Client: A tyrosine stands out among the aliphatic and charged side chains on the strands of this site. The target is a mannose-6-phosphate isomerase type II C-terminal domain-containing protein from an unclassified Pseudomonas, with this sequence: MANEFFHAASTAPQGLCQHTWGTSLALEESPRHCLVKVTIAPGQGLPAHYHQHRSKRLLVLSGILHVDIDGQVHRLRAGEGLGVALEQVHAMNNPSVAPVQFYEIQSGDYFGAEDVTFV

The starting design is a 66-residue minibinder: QKTLEDLTPQDKVYVRLIRKMFKDFASQLGDDESEEMREYYKNVAKIMLRDFGLDLSDEEVEELMQ

Here is the predicted structure of the unmutated complex.
């Protein structure tokens, strides 16, 4: 998942990051939690990765989010969610023709951009 | 102060979504984390509701999220 601390900066409100796959917007930051609103554009996604310092709770607002964990694809619609544990490899994709928006509640002790390991 | 009866049907769907999401998340919390997450939960719910266009008081948010 894109990280609001990694190659940020755009003309949008504070905390907005624009990426080739979509956008992420940090809505709330505290010492042990971070709330991010994520949009993945049609046909786009993020490759398999994991984090050593944070876990995530994904909460889909609109659209359909495909989350690949351990070779299983979970298809999440609005109102559905999924937990991602520390060091759990996951990939996220939007194979549909409409954007997907979801919240990401990150919990842990460090949310810096370098806490991403691609597989 | 705005009450639950002031919410439109669309608002109520969004509130139900947020409540469900937080109940699911809370079921995974450990004892030490549950107190910290409850504080964060109140703030996050208010932020999500505001992001949707609902400007509710702290008391109203607490009632909605139980």
């Amino acid at each position: 998942m894109a990280n609001e601390f990694f190659h940020a900066a755009s003309t949008a409100p504070q905390g907005l990051c624009q990426h080739t796959w979509g956008t992420s917007l940090a809505l709330e930051e505290s010492p042990r939690h971070c709330l991010v609103k994520v949009t993945i554009a049609p046909g786009q996604g993020l490759p398999a990765h994991y984090h050593q310092h944070r876990s995530k709770r994904l909460l889909v607002l609109s659209g359909i989010l495909h989350v690949d964990i351990d070779g299983q694809v979970h298809r999440l619609r609005a109102g559905e969610g999924l937990g991602v544990a520390l060091e759990q490899v996951h990939a996220m994709n939007n194979p549909s023709v409409a954007p997907v928006q979801f919240y990401e509640i990150q919990s842990g002790d460090y949310f810096g951009a370098e806490d991403v390991t691609f597989v | 102060q705005k009450t639950l009866e002031d919410l439109t049907p669309q608002d109520k769907v969004y509130v139900r979504l947020i409540r469900k999401m937080f109940k699911d998340f809370a079921s995974q919390l450990g004892d030490d984390e549950s107190e910290e997450m409850r504080e964060y939960y109140k703030n996050v719910a208010k932020i999500m509701l505001r992001d949707f266009g609902l400007d509710l008081s702290d008391e109203e948010v607490e009632e909605l999220m139980q």

How do they meet?

Consultant: Every structure and every effect on binding we discuss is computed, not measured. That tyrosine, target Y103, hydrogen bonds with binder Y14 and D51. The binder's first helix lies against target R57, L59, L61, G79 and I105, while its second covers E28, H33, L35 and K37.

Client: The first variant changes the binder from Y to E at position 14 and Y to M at position 40. Y14 touches target L61 as well as Y103, and Y40 rests on target H33. What happens?

Consultant: Predicted binding is far weaker, so the starting sequence remains the working design. The variant cannot be placed reliably on the target. Losing both rings and bringing a charge beside a leucine may be costly, but the effects cannot be separated.

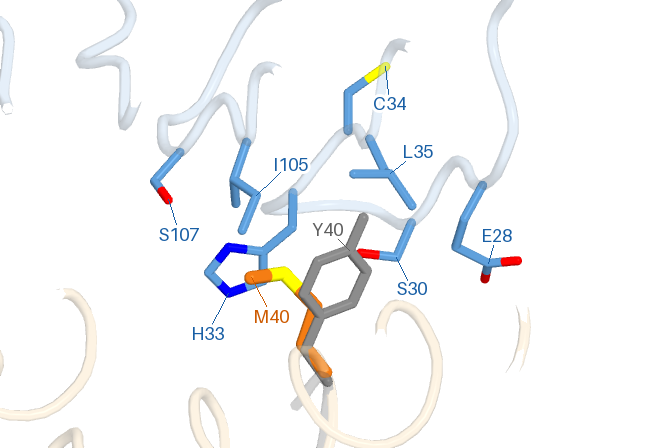
Y to M at position 40, overlaid on the earlier pose near target H33, L35 and I105, with the old side chain gray, the new one orange and target residues blue. Only one of the repeated predictions is pictured each time, with dashes for its possible hydrogen bonds; only those that persist from model to model count as bonds in the text.

Client: What about M to T at position 21 with Y to L at position 40? M21 lies against target L59, and Y40 against target H33.

Consultant: The pair is predicted to impair binding and is dropped. No dependable arrangement emerges. Threonine may be too short and polar for the target's leucine, and leucine may replace a flat ring poorly.

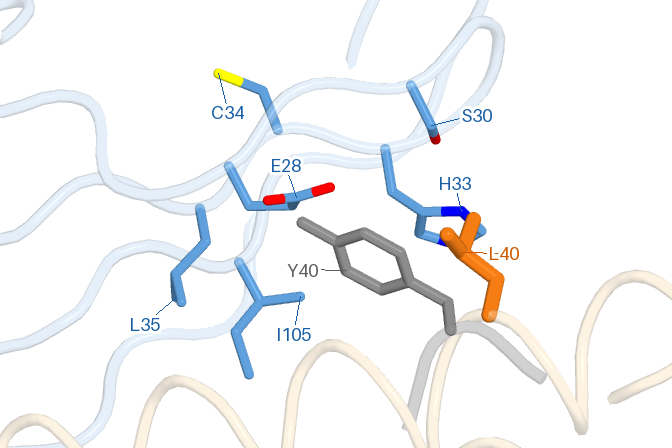
Y to L at position 40, with target E28, H33, L35 and I105.

Client: And L to Y at position 17 alone? L17 sits on target G79.

Consultant: That substitution is predicted to be beneficial and enters the working design. Y17 covers target A78 as well as G79, and binder F52 gains contact with target Y103. Glycine has no side chain, so it probably leaves exposed backbone that a broad ring can cover.

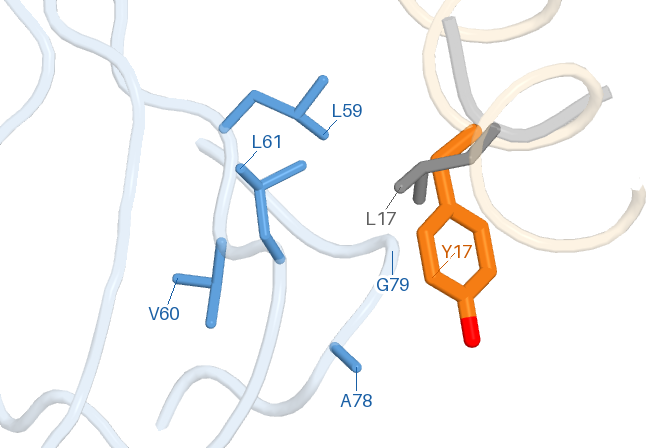
L to Y at position 17, beside target L59, A78 and G79.

Client: From there, take Y to V at position 17 and Y to T at position 40. The former tyrosine touches target A78 and G79, the latter target H33 and I105.

Consultant: Together they are predicted to be strongly deleterious, and neither is kept. There is no trustworthy pose to inspect. Both replacements are short and beta-branched, so they may lose reach and also suit their helices less well.

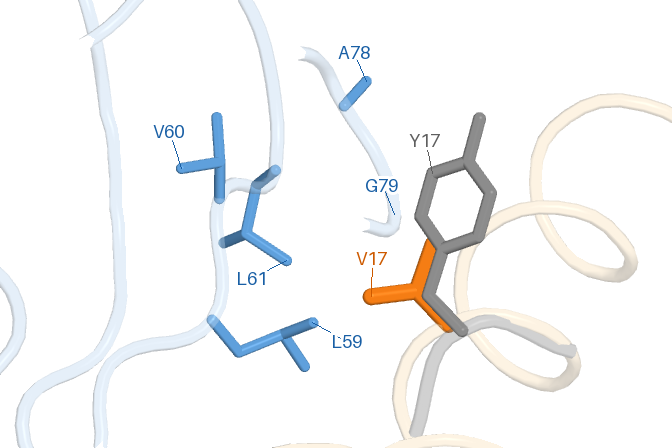
Y to V at position 17, overlaid on the earlier pose near target A78 and G79.

Client: How about M to F at position 21 with N to K at position 43? M21 now contacts target L59 and I105, while N43 only grazes target E28.

Consultant: Predicted binding is stronger, and both carry forward. F21 spreads across target R57, L58, L59 and I105. K43 forms a salt bridge with target E28, which binder Y40 now touches too. Wider nonpolar coverage and charge pairing are both plausible contributors, though their shares are unknown.

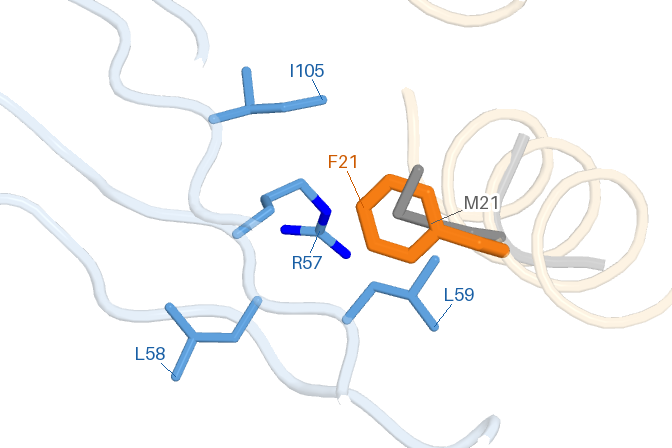
M to F at position 21, with target R57, L58, L59 and I105.

Client: Another variant combines F to M at position 25, V to F at position 44 and L to F at position 49. F25 leans on target R57, V44 meets target L35 and I105, and L49 has no consistent contact with the target.

Consultant: This combination is predicted to improve binding and becomes the working design. M25 reaches target R57 and I105, F44 meets target E28, H33 and I105, and F49 stays out of the interface. Binder Y40 lets go of target E28, and binder F52 of target L61 and Y103. The ring at 44 may fill space that valine leaves open, but no substitution can take the credit alone.

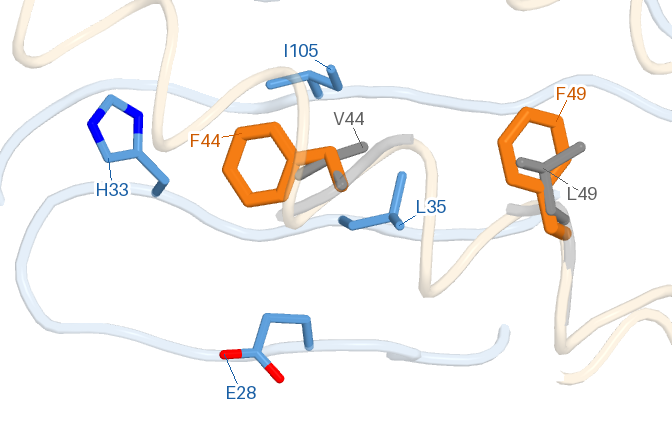
V to F at position 44 and L to F at position 49, with target E28, H33, L35 and I105.

Client: What follows from F to Y at position 21 and F to Q at position 22? F21 covers target R57 through L59, and both rings touch target I105.

Consultant: Binding is predicted to be much weaker, so both phenylalanines stay. Y21 preserves the old contacts and adds a hydrogen bond to the backbone of target R57, and binder Y17 reaches target L59. Q22, however, makes no lasting contact. Losing nonpolar cover over I105 is a likely cause, although the pairing leaves that unproven.

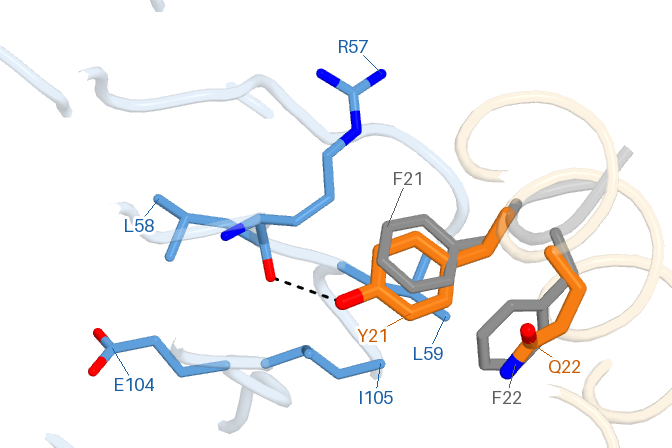
F to Y at position 21 and F to Q at position 22, near target R57, L59 and I105.

Client: And I to L at position 47? The isoleucine touches target L27, E28 and L35.

Consultant: It is predicted to be neutral, and the working design keeps I47. Leucine holds on to target E28 and L35 but misses L27, suggesting that the exact shape here matters little.

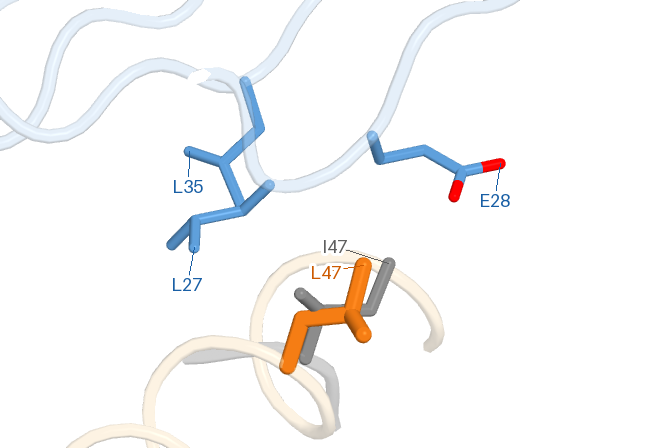
I to L at position 47, with target L27, E28 and L35.

Client: Consider Y to L at position 17 with L to I at position 54. Y17 lies over target A78 and G79, while L54, in a binder loop, has no regular partner on the target.

Consultant: These are predicted to impair binding severely and are set aside. L17 touches only target G79, and I54 still has no partner. Binder D51 stops packing against target Y103, while binder F52 regains target L61 and Y103. Less coverage at 17 may contribute, but the contacts don't explain so large a drop.

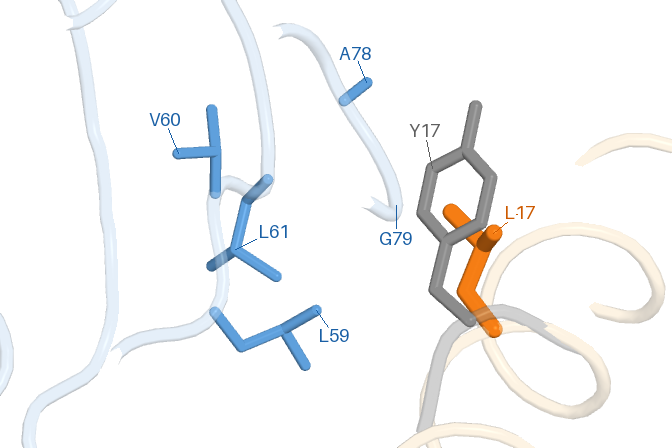
Y to L at position 17, near target L59, A78 and G79.

Client: What of Y to F at position 14, F to Y at position 21 and Y to R at position 40? On the target, Y14 touches L61, F21 touches R57 through L59 and I105, and Y40 touches H33.

Consultant: Predicted binding is essentially unchanged, so none is adopted. F14 shifts to target Y103, R40 stays on target H33, and Y21 again bonds to the backbone of target R57. Binder Q28 loses its hydrogen bond to that arginine, and binder K43 its packing against target E28. Gains and losses may cancel. Since Y21 is tolerated here, Q22 looks the likelier culprit in the earlier pair.

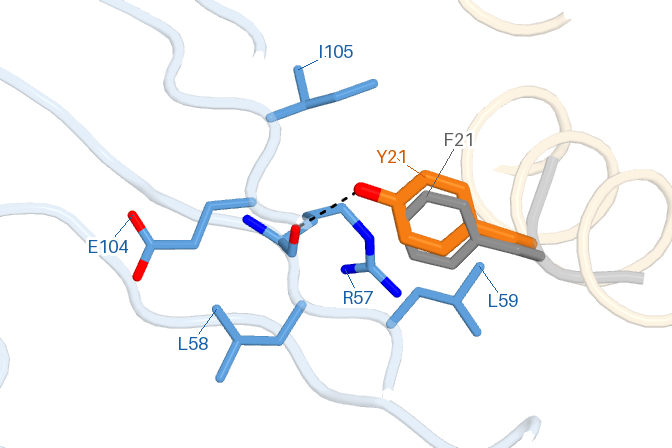
F to Y at position 21, with target R57, L58, L59 and I105.

Client: Suppose the only substitution is Y to L at position 17, where the ring covers target A78 and G79.

Consultant: That is predicted to be deleterious, so Y17 remains. Leucine again reaches only target G79, and binder D51 again loses its packing on target Y103. This supports a benefit from the ring itself. The drop is smaller than when position 54 also changes, hinting that I54 carries its own cost.

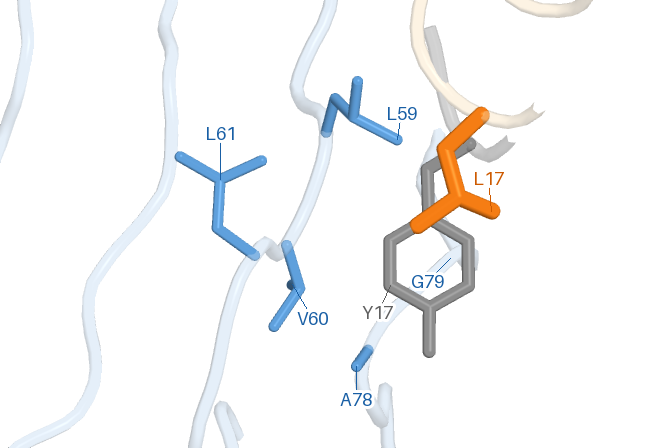
Y to L at position 17, with target L61, A78 and G79.

Client: How does S to T at position 34 fare? S34 has no persistent contact with the target.

Consultant: The substitution is predicted to be neutral, leaving the working design as it is. T34 also stays off the target, which probably explains the indifference. Elsewhere, binder Y17 picks up target L59 and binder F44 target C34, while binder M37 leaves target H33.

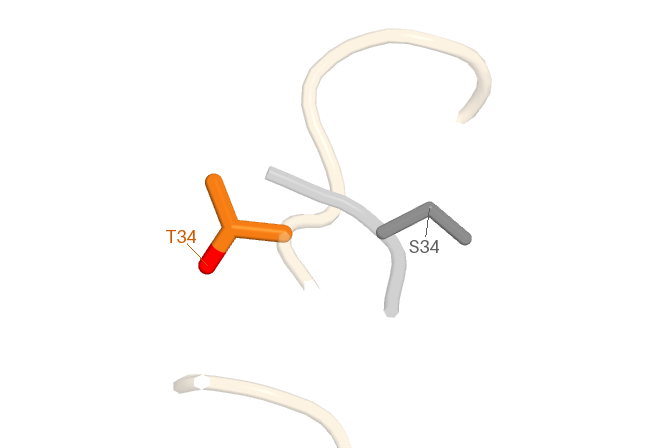
S to T at position 34, with no target residue near enough to be drawn.

Client: Now combine S to T at position 34, I to A at position 47 and D to E at position 51. S34 is off the interface, and I47 touches target L27, E28 and L35. D51 lies against target K37 and Y103, with a salt bridge to the lysine and a hydrogen bond to the tyrosine.

Consultant: The set is predicted to improve binding, and all of it joins the working design. T34 remains off the target, A47 touches only target E28, and E51 keeps the salt bridge while reaching target L27. Binder E36 gains a salt bridge to target R32 and a hydrogen bond to target H33, and binder Y17 adds target L59. Binder M25 leaves target I105, binder M37 leaves target H33, and a backbone hydrogen bond between binder M48 and target Y103 disappears.

Because T34 alone looks neutral, the gain probably involves 47, 51 or both. Perhaps alanine makes room for the longer glutamate, and both favor a helix more than the residues they replace.

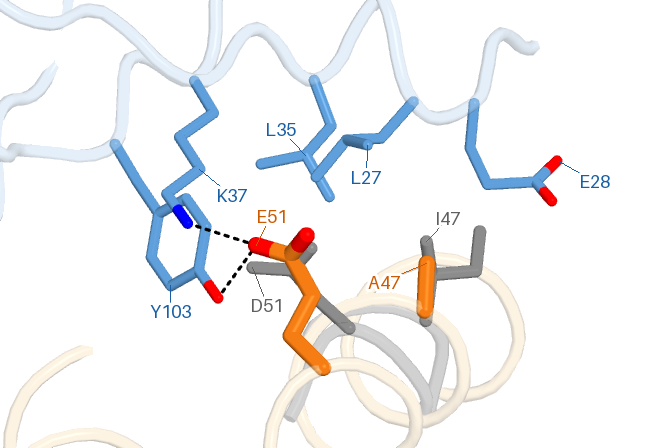
D to E at position 51 and I to A at position 47, with target L27, E28, K37 and Y103.

Client: What about L to N at position 29 and K to F at position 43? L29, in a binder loop, just brushes target R57. K43 lies along target E28 and hydrogen bonds to the backbone of target E29.

Consultant: Predicted binding is far weaker, and the variant is discarded. N29 has no stable contact, and F43 touches target E28 but cannot supply lysine's hydrogen bond. Binder E36 loses its bond to target H33, and packing around target I105 rearranges. This acidic stretch probably prefers a positive side chain, though losing the loop leucine could matter too.

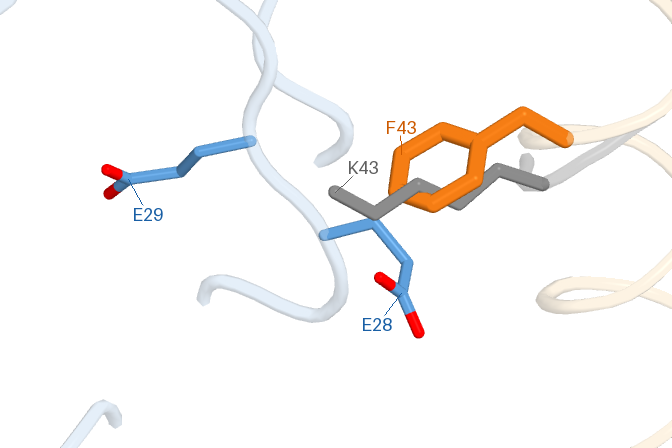
K to F at position 43, beside target E28 and E29.

Client: Take Y to A at position 17, F to K at position 21 and K to G at position 43. On the target, Y17 covers L59, A78 and G79, F21 covers R57 through L59 and I105, and K43 engages E28 and E29.

Consultant: They are predicted to be highly deleterious, and the working design stands. No convincing complex forms. Plausibly, alanine removes coverage, lysine puts a positive charge by an arginine and nonpolar residues, and glycine loosens the helix.

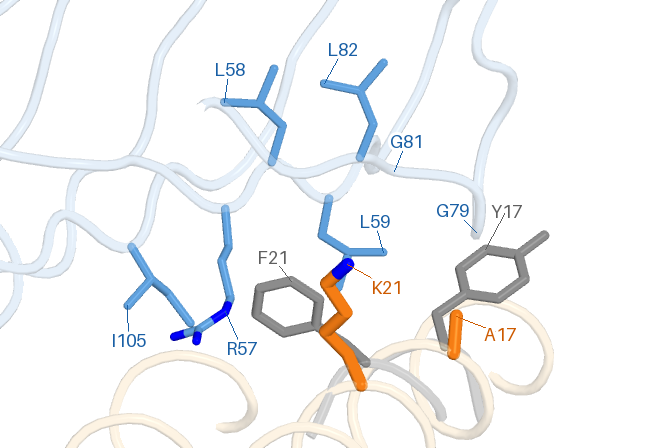
F to K at position 21 and Y to A at position 17, with target R57, L59, G79 and I105.

Client: And I to K at position 18, E to Y at position 36 and M to W at position 48? I18 skims target L59, E36 pairs with target R32 and H33, and M48 rests on target L35 and Y103.

Consultant: This variant is predicted to impair binding greatly and is not retained. Its placement is too uncertain to assign contacts. A partly buried lysine, a lost salt bridge or an oversized tryptophan could each be responsible.

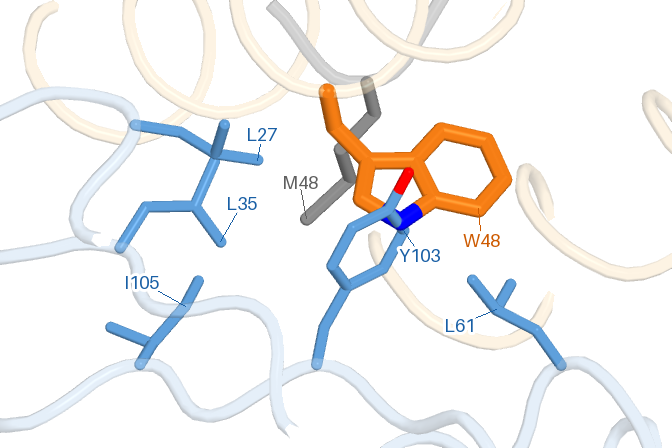
M to W at position 48, overlaid on the earlier pose near target L35, Y103 and I105.

Client: Which design comes out best overall?

Consultant: The current working design, which differs from the start by Y17, F21, M25, T34, K43, F44, A47, F49 and E51. Its predicted binding is far stronger than the starting design's, and its interface is modelled with confidence. Its sequence is: QKTLEDLTPQDKVYVRYIRKFFKDMASQLGDDETEEMREYYKKFAKAMFREFGLDLSDEEVEELMQ

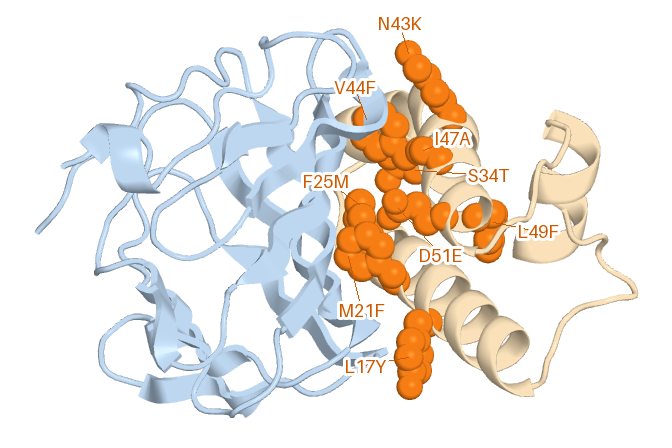
The whole final complex, with the target pale blue, the binder pale orange and side chains that differ from the start as orange spheres.

Client: So what does this target want from a binder?

Consultant: The predictions favor broad nonpolar side chains across its strands, bordered by matching charges. The clearest preference is tyrosine over leucine at binder position 17, above target A78 and G79. The rest is inferred from grouped substitutions: a ring at 21 over target R57 through L59, binder F22 against target I105, binder Y40 and F44 around target H33, and flexible methionines at 25, by target R57, and 48, by target L35 and Y103.

At the edges, they favor binder K43 near target E28 and E29, binder E36 facing target R32, and an acid at binder position 51 facing target K37. Binder position 47 can be small, at least alongside E51. They disfavor combinations that shrink the interface rings, put polar or charged groups on the nonpolar patch, or trade the charged edge residues for aromatics.